Tuning a minibinder against a zinc ribbon domain-containing protein

A phenylalanine set in a loop is the landmark of this site on the target, a zinc ribbon domain-containing protein. The binder is a helical miniprotein of 69 residues. All structures and effects described here come from comparing computed models, and none is measured.

Target sequence: MVSESYRYVGPPELKAVVRPDRGGCRISSAEEFASWVERSATELGEPFTFVVDLDCVLHLAPRRSEHVACAGGEAVLGAGEISFTCEAGRWGVGDVSNQSTGYCPDVGSWAAVAEALDRAGLSRPPGFTHEVVFRRCPGCQQHNIVREDDFFCVFCGSDLPETWNVDPSS

Starting binder: MSEERRQYREQLIRQIRSLLRQFRGTDDPEERELLRRLIRSLLDNVELTGGLSPADQQFIEDTQAAIAQ

Backbone model:
Amino acid sequence: MVSESYRYVGPPELKAVVRPDRGGCRISSAEEFASWVERSATELGEPFTFVVDLDCVLHLAPRRSEHVACAGGEAVLGAGEISFTCEAGRWGVGDVSNQSTGYCPDVGSWAAVAEALDRAGLSRPPGFTHEVVFRRCPGCQQHNIVREDDFFCVFCGSDLPETWNVDPSS
Amino acid sequence: MSEERRQYREQLIRQIRSLLRQFRGTDDPEERELLRRLIRSLLDNVELTGGLSPADQQFIEDTQAAIAQ
């Protein structure tokens, strides 16, 4: 299944300073993941920033990295935060979310994220362990995080759409 | 600092305030941990915008203290 792609929707100047050659670490196999782990051993206790590129390949960056920098300024198939566990020498995903205010990816981006994680050789959950519901308010255009199915804009009080609408087309 | 970056920071802060009200309104430890993680991630994004006023810095500190309990 081909997932929707997501454009960067954060401040334009944060995208403008991104250097494409300084993006996240591209991980397309279990071997590449193992190499990345060796370089990242001191950081593995914290979540990482991830994106899934348009080729459905995982990119990883440190937690305090912007998703747009991790993506090299490009559109993504998914974006969020991820942590890893190791049991009996086998690496897997601990927590994984679609939490990225720069890209506001829908919960439906899981299909692409799962494929990228499978390509990286990681055992993974059947869905995001932490789902974030993003909506753009049609009244004031502010991006909202919807909690508890409370579809009202926290900024102006207008109704929020029940379907993803942050940036439905380029 | 650009006006767009300032507006983005203020949007994040308003969202954080809404989540803090939810955090303070629940005793469920699982819900509190989920909100704590979300709020902490948004606070990181606030810091990444740069150009923080003393009021912004105080808000971050107060929020970190509030979710630490």

The binder's first helix runs from target Pro11 and Glu13 past Thr101 to that landmark, Phe155. Its second helix crosses from target Arg147 and His130 to Arg63 and Arg64. Each trial makes one or more replacements in the template, meaning the best binder so far.

Trial 1. Binder Glu4, which rests on target Pro12 near the like-charged Glu13, becomes Asp. For binding, the replacement is predicted to be neutral, and the template stays. Asp keeps both neighbours, so shortening the side chain probably leaves any repulsion in place.

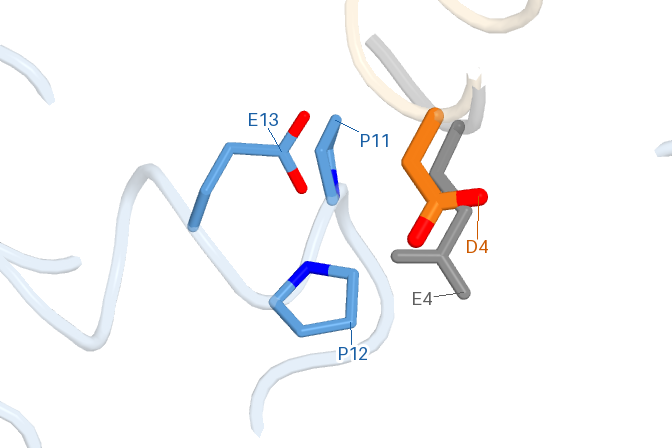
Glu4 to Asp beside target Pro11, Pro12 and Glu13, with the old side chain gray, the new one orange and target residues blue. Here and below, any dashes link polar atoms that lie close in one sampled model; the text counts only contacts that most of the models share.

Trial 2. Binder Leu12, which grazes target Thr101, becomes Arg. The change reduces predicted affinity and is dropped. The variant cannot be placed reliably on the target, perhaps because a long, charged side chain fits poorly here.

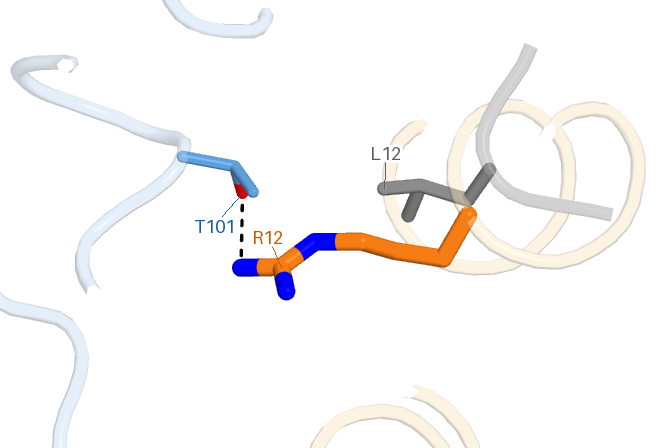
Leu12 to Arg beside target Thr101.

Trial 3. Binder Arg37, which forms a salt bridge with target Asp95 and both touches and hydrogen-bonds to His130, becomes His. Predicted binding surpasses that of the template, and His37 is carried forward. Only the packing against His130 remains. A compact ring may suit that neighbour, but the contacts alone do not explain the gain.

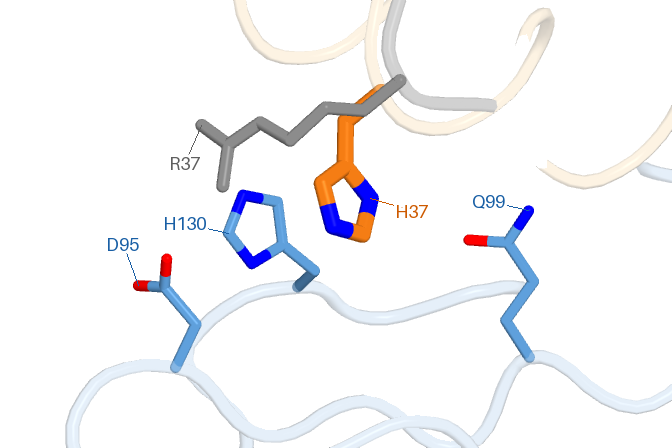
Arg37 to His among target Asp95, Gln99 and His130.

Trial 4. Binder Gln64, on the third helix with no lasting target contact, becomes Arg. The variant is expected only to match the template, which stays. The new charge lies near the target's own Arg64, while binder Arg5 gains contact with target Leu14; these effects may be small or may cancel.

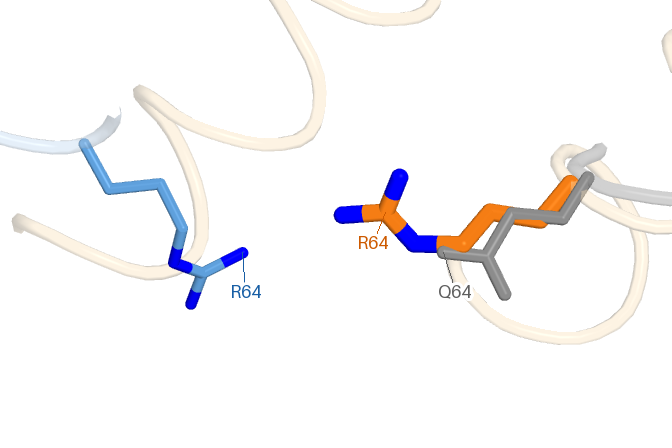
Binder Gln64 to Arg near target Arg64.

Trial 5. Binder Gln15, which hydrogen-bonds to the backbone of target His143 and Ile145 and lies against Asn144, becomes Trp. So edited, the binder is predicted to bind less strongly, and Gln stays. No dependable pose emerges, plausibly because the bulky ring cannot reproduce the amide's hydrogen bonds.

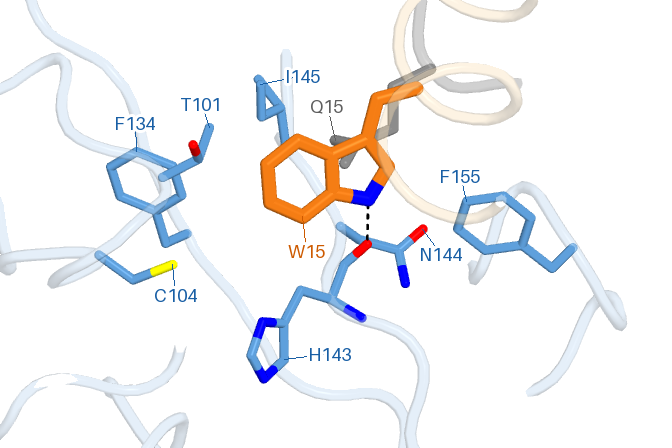
Gln15 to Trp near target His143, Asn144, Ile145 and Phe155.

Trial 6. Binder Arg40, close to the like-charged target Arg63, becomes Asp. This leaves predicted binding about as it is, and Arg stays. Asp does form a salt bridge with Arg63, but the attraction may barely repay the cost of displacing water from both charges.

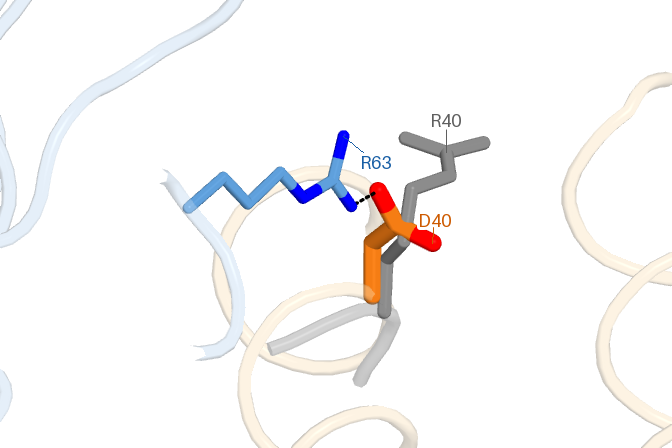
Arg40 to Asp beside target Arg63.

Trial 7. Binder Glu4, still against target Pro12 and near Glu13, becomes Ala. The replacement is computed to benefit binding and joins the template. Ala only brushes target Pro11 and Glu13. Since Asp makes no difference here, removing the negative charge is the likely advantage.

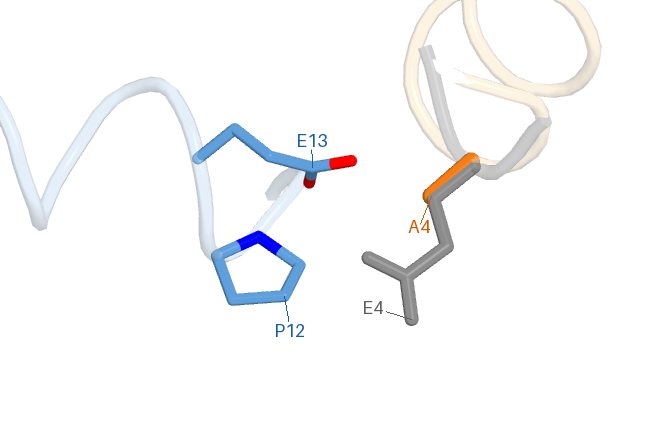
Glu4 to Ala beside target Pro12 and Glu13.

Trial 8. Binder Arg14, which lies against target Phe155, becomes Glu. The change sharply reduces predicted affinity and is discarded. Glu still touches Phe155, but binder Gln15 loses contact with target Asn144, and binder Asp44 loses its salt bridge to target Arg63. A carboxylate probably suits the electron-rich ring poorly and may shift the whole binder.

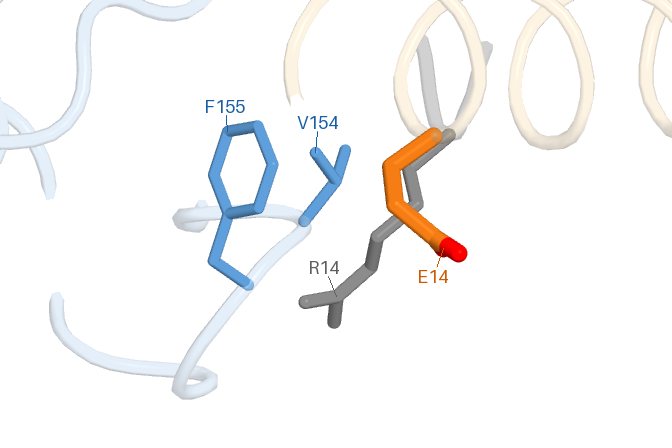
Arg14 to Glu beside target Val154 and Phe155.

Trial 9. Binder Gln11, in contact with target Gln142 and Phe155, becomes Asn. Modelled binding surpasses that of the template, so Asn11 is kept. It holds on to Phe155 and now hydrogen-bonds to Gln142, suggesting that the shorter side chain positions its amide better.

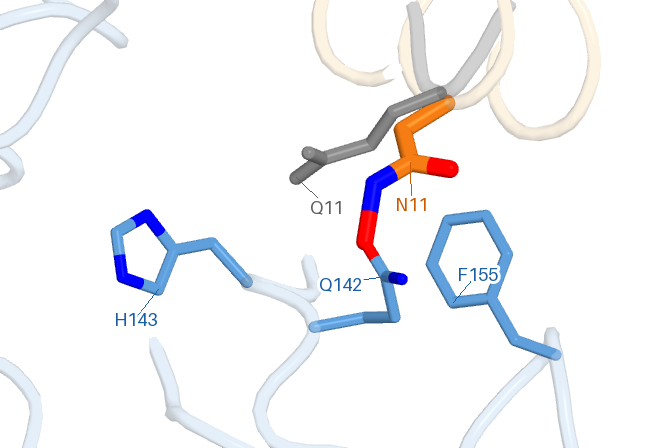
Gln11 to Asn among target Gln142, His143 and Phe155.

Trial 10. Binder Tyr8, which sits against target Pro11 and Thr101 and hydrogen-bonds to the latter, becomes Arg. The template is predicted to remain the better binder by far. The variant has no well-defined pose, probably because flexible, charged Arg cannot stand in for a flat ring tipped with a hydroxyl.

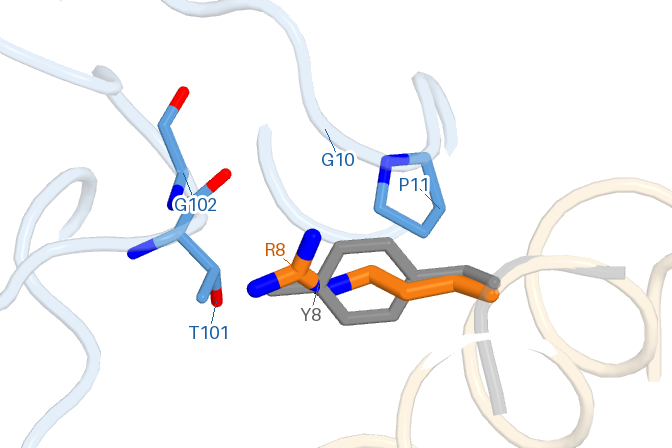
Tyr8 to Arg, laid onto the template's pose, near target Pro11 and Thr101.

Trial 11. Binder Ser18, which only just reaches target Val154, becomes Leu. With this replacement the binder is expected to bind more strongly, and it becomes the template. Leu settles against Val154, likely burying nonpolar surface that Ser leaves open.

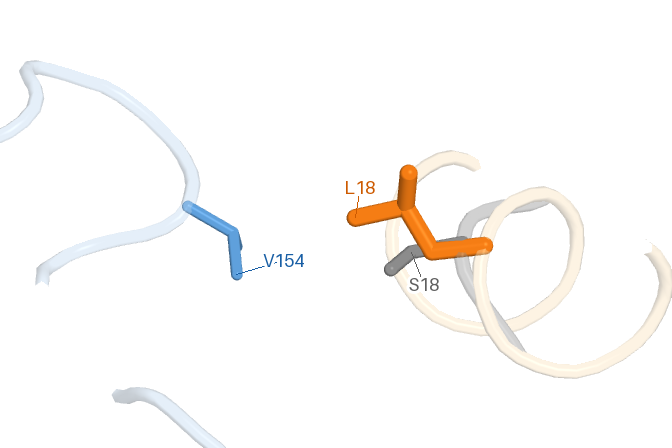
Ser18 to Leu beside target Val154.

Trial 12. The binder takes Tyr8 to Leu, Arg40 to Glu and Leu42 to Phe together. In the template, Tyr8 meets target Gly10, Pro11 and Thr101, Arg40 touches target Arg63 and pairs with Glu81, and Leu42 contacts target Ile145. The combination is predicted to be highly detrimental to binding and is dropped. It yields no reliable pose. Losing Tyr8 is a reasonable suspect, but this trial cannot apportion the blame.

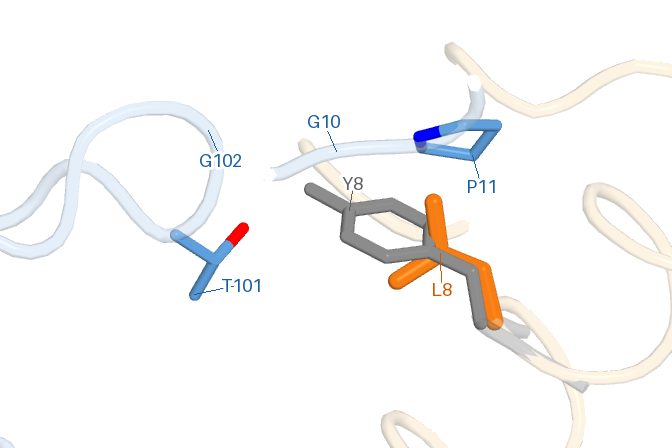
Tyr8 to Leu, laid onto the template's pose, near target Pro11 and Thr101.

Trial 13. Binder Tyr8 alone, with the same contacts and its hydrogen bond to target Thr101, becomes Glu. The change greatly lowers computed affinity, and Tyr stays. The placement is again uncertain. With either charge faring badly here, the likely cause is loss of the tyrosine's fit.

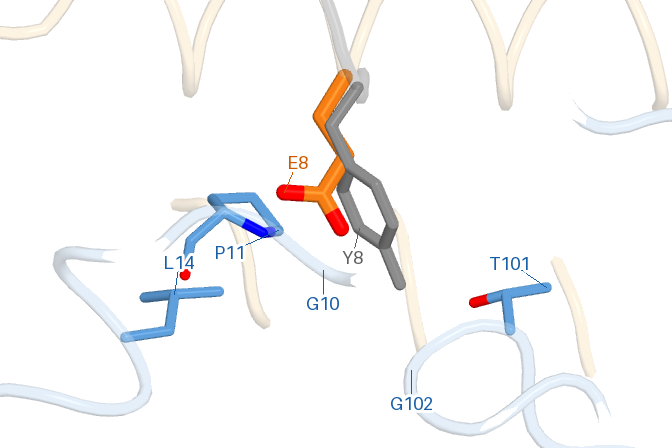
Tyr8 to Glu, laid onto the template's pose, near target Pro11, Leu14 and Thr101.

Trial 14. Binder Gln15, bonded to the backbone of target His143 and Ile145 and also touching Asn144 and Phe155, becomes Ile. Predicted binding trails far behind that of the template, which stays. No trustworthy pose is found. Like Trp, Ile lacks an amide that can both donate and accept hydrogen bonds, which this stretch of backbone appears to need.

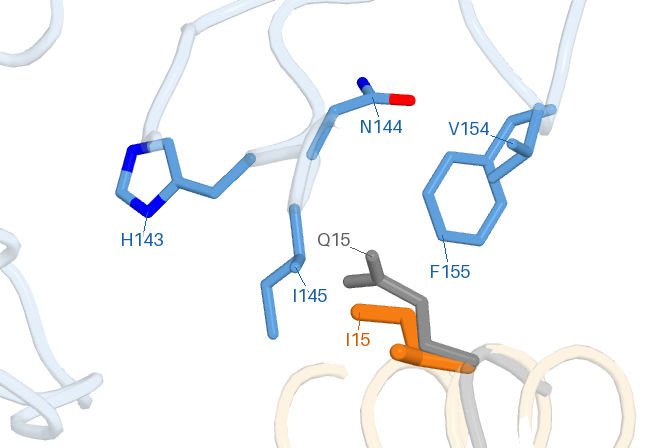
Gln15 to Ile, laid onto the template's pose, near target His143, Asn144 and Ile145.

Trial 15. Binder Arg5, which touches target Pro11 and forms a salt bridge with Glu13, becomes Leu. The template is matched in predicted binding and is retained. Leu lies against target Pro11 and Leu14, so nonpolar contact may roughly compensate for the lost ion pair.

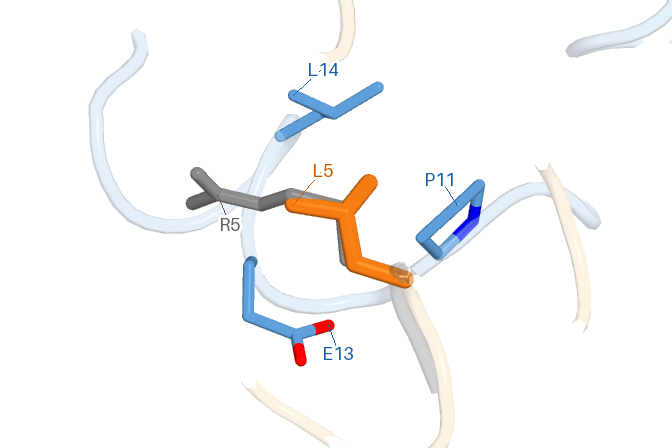
Arg5 to Leu among target Pro11, Glu13 and Leu14.

Trial 16. The binder takes Arg5 to Leu, Leu12 to Ile and Arg14 to Tyr. Beforehand, Arg5 meets target Pro11 and Glu13, Leu12 rests on target Thr101, and Arg14 touches target Phe155 and hydrogen-bonds to the Val154 backbone. This binder is predicted to bind more strongly, and all three replacements are kept. Leu5 covers target Pro11, Glu13 and Leu14, Ile12 stays on Thr101, and Tyr14 preserves the arginine's contacts while adding packing against Val154. Because Leu5 alone is neutral, the gain probably involves Ile12 or Tyr14, though neither is isolated.

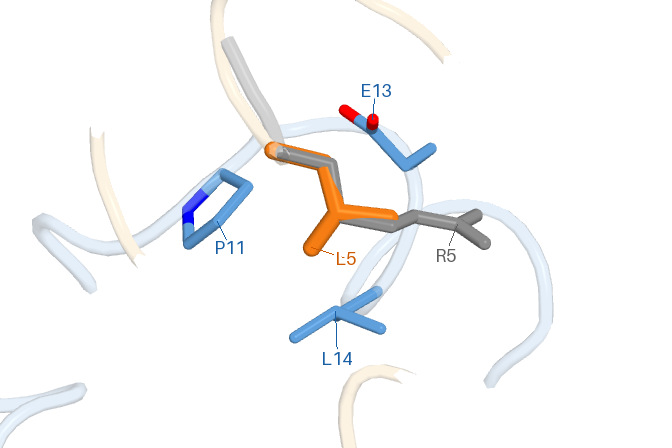
Arg5 to Leu, one of the combined replacements, among target Pro11, Glu13 and Leu14.

Trial 17. The binder takes Leu34 to Val, Leu38 to Phe and Leu42 to Val. The first leucine contacts target His130, and the other two contact target Ile145. Together the replacements weaken predicted binding, and the leucines stay. Val34 scarcely reaches His130, Phe38 spreads over target Gln99, Val132 and Ile145, and Val42 trades Ile145 for Gln99. Binder Tyr14 also loses its hydrogen bond to the target, hinting at a shifted fit that cannot be pinned on one replacement.

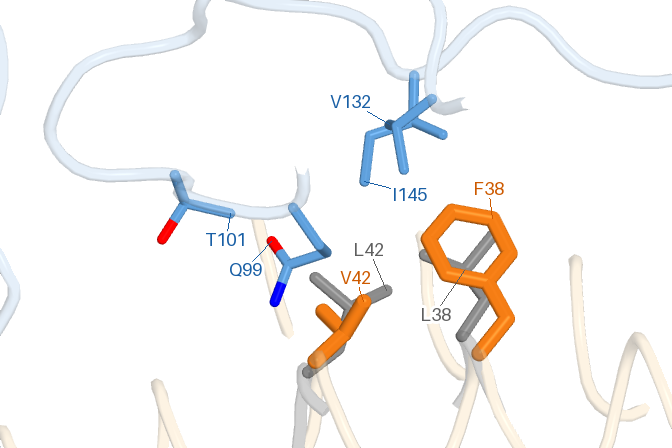
Leu38 to Phe and Leu42 to Val among target Gln99, Thr101, Val132 and Ile145.

Trial 18. Binder Leu42, against target Ile145, becomes Phe on its own. The replacement is modelled as detrimental to binding and is dropped. Phe adds contacts with target Gln99, Thr101 and Val132, yet binder Tyr14 loses its hydrogen bond to target Val154, and binder Arg40 its salt bridge to target Glu81. The larger ring may nudge the helices out of position.

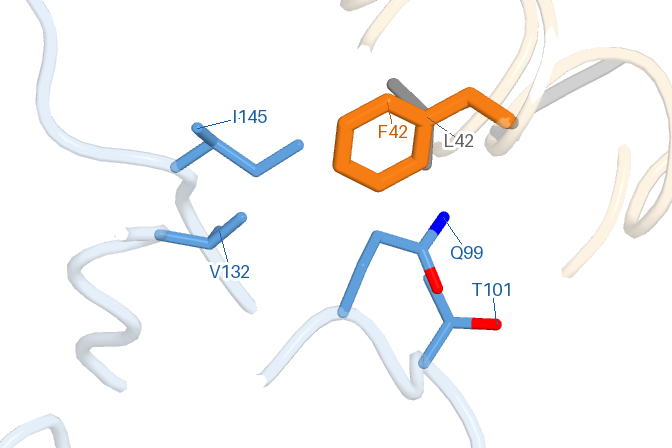
Leu42 to Phe among target Gln99, Thr101, Val132 and Ile145.

Trial 19. The binder takes Leu5 to Ile, Gln22 to Arg and Glu47 to Ser. In the template, Leu5 covers target Pro11, Glu13 and Leu14, Gln22 hydrogen-bonds to target Arg147, and Glu47 pairs with target Arg64. The combination is neutral for predicted affinity, so the template stands. Ile5 keeps Pro11 and Leu14, Arg22 forms a salt bridge with target Glu148, and Ser47 makes no lasting contact. One ion pair may simply substitute for another.

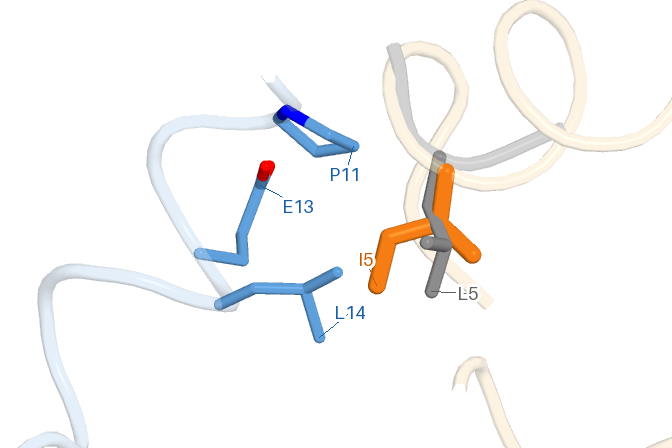
Leu5 to Ile among target Pro11, Glu13 and Leu14.

The best design is the template from trial 16, which is predicted to bind far better than the starting binder and has a confidently modelled interface. It carries Glu4 to Ala, Arg5 to Leu, Gln11 to Asn, Leu12 to Ile, Arg14 to Tyr, Ser18 to Leu and Arg37 to His.

Final binder: MSEALRQYRENIIYQIRLLLRQFRGTDDPEERELLRHLIRSLLDNVELTGGLSPADQQFIEDTQAAIAQ

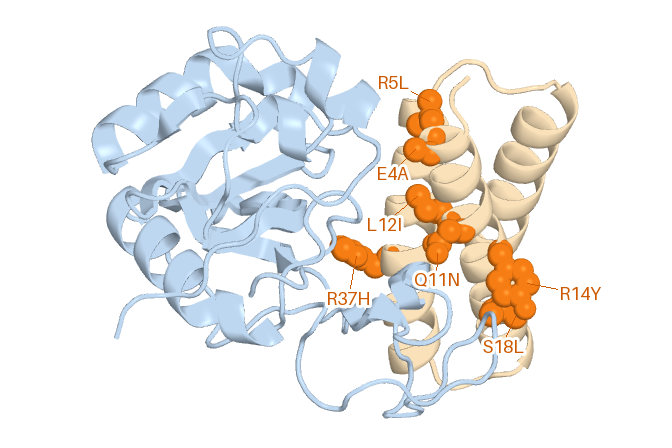
The whole final complex, with the target pale blue, the binder pale orange and the side chains that differ from the start as orange spheres.

Against this target, the predictions favor a first helix anchored by Tyr8, on target Pro11 and Thr101, and by Gln15, bonded to the backbone of target His143 and Ile145. Around target Val154 and Phe155, they favor a short amide at binder position 11 and Leu at 18, and accept Tyr or Arg at 14. Binder position 4 does best small and uncharged, position 12 suits Leu or Ile, and position 5 is tolerant. On the second helix, they favor His37 against target His130 and keeping the leucines at binder positions 34, 38 and 42.

The predictions argue against replacing binder Tyr8 or Gln15, and against an acid at 4 or 14, Arg at 12 or Phe at 42. Variants with new salt bridges from binder positions 22 and 40 bring no predicted gain, so close nonpolar fit and well-placed hydrogen bonds appear to matter more here than new ion pairs.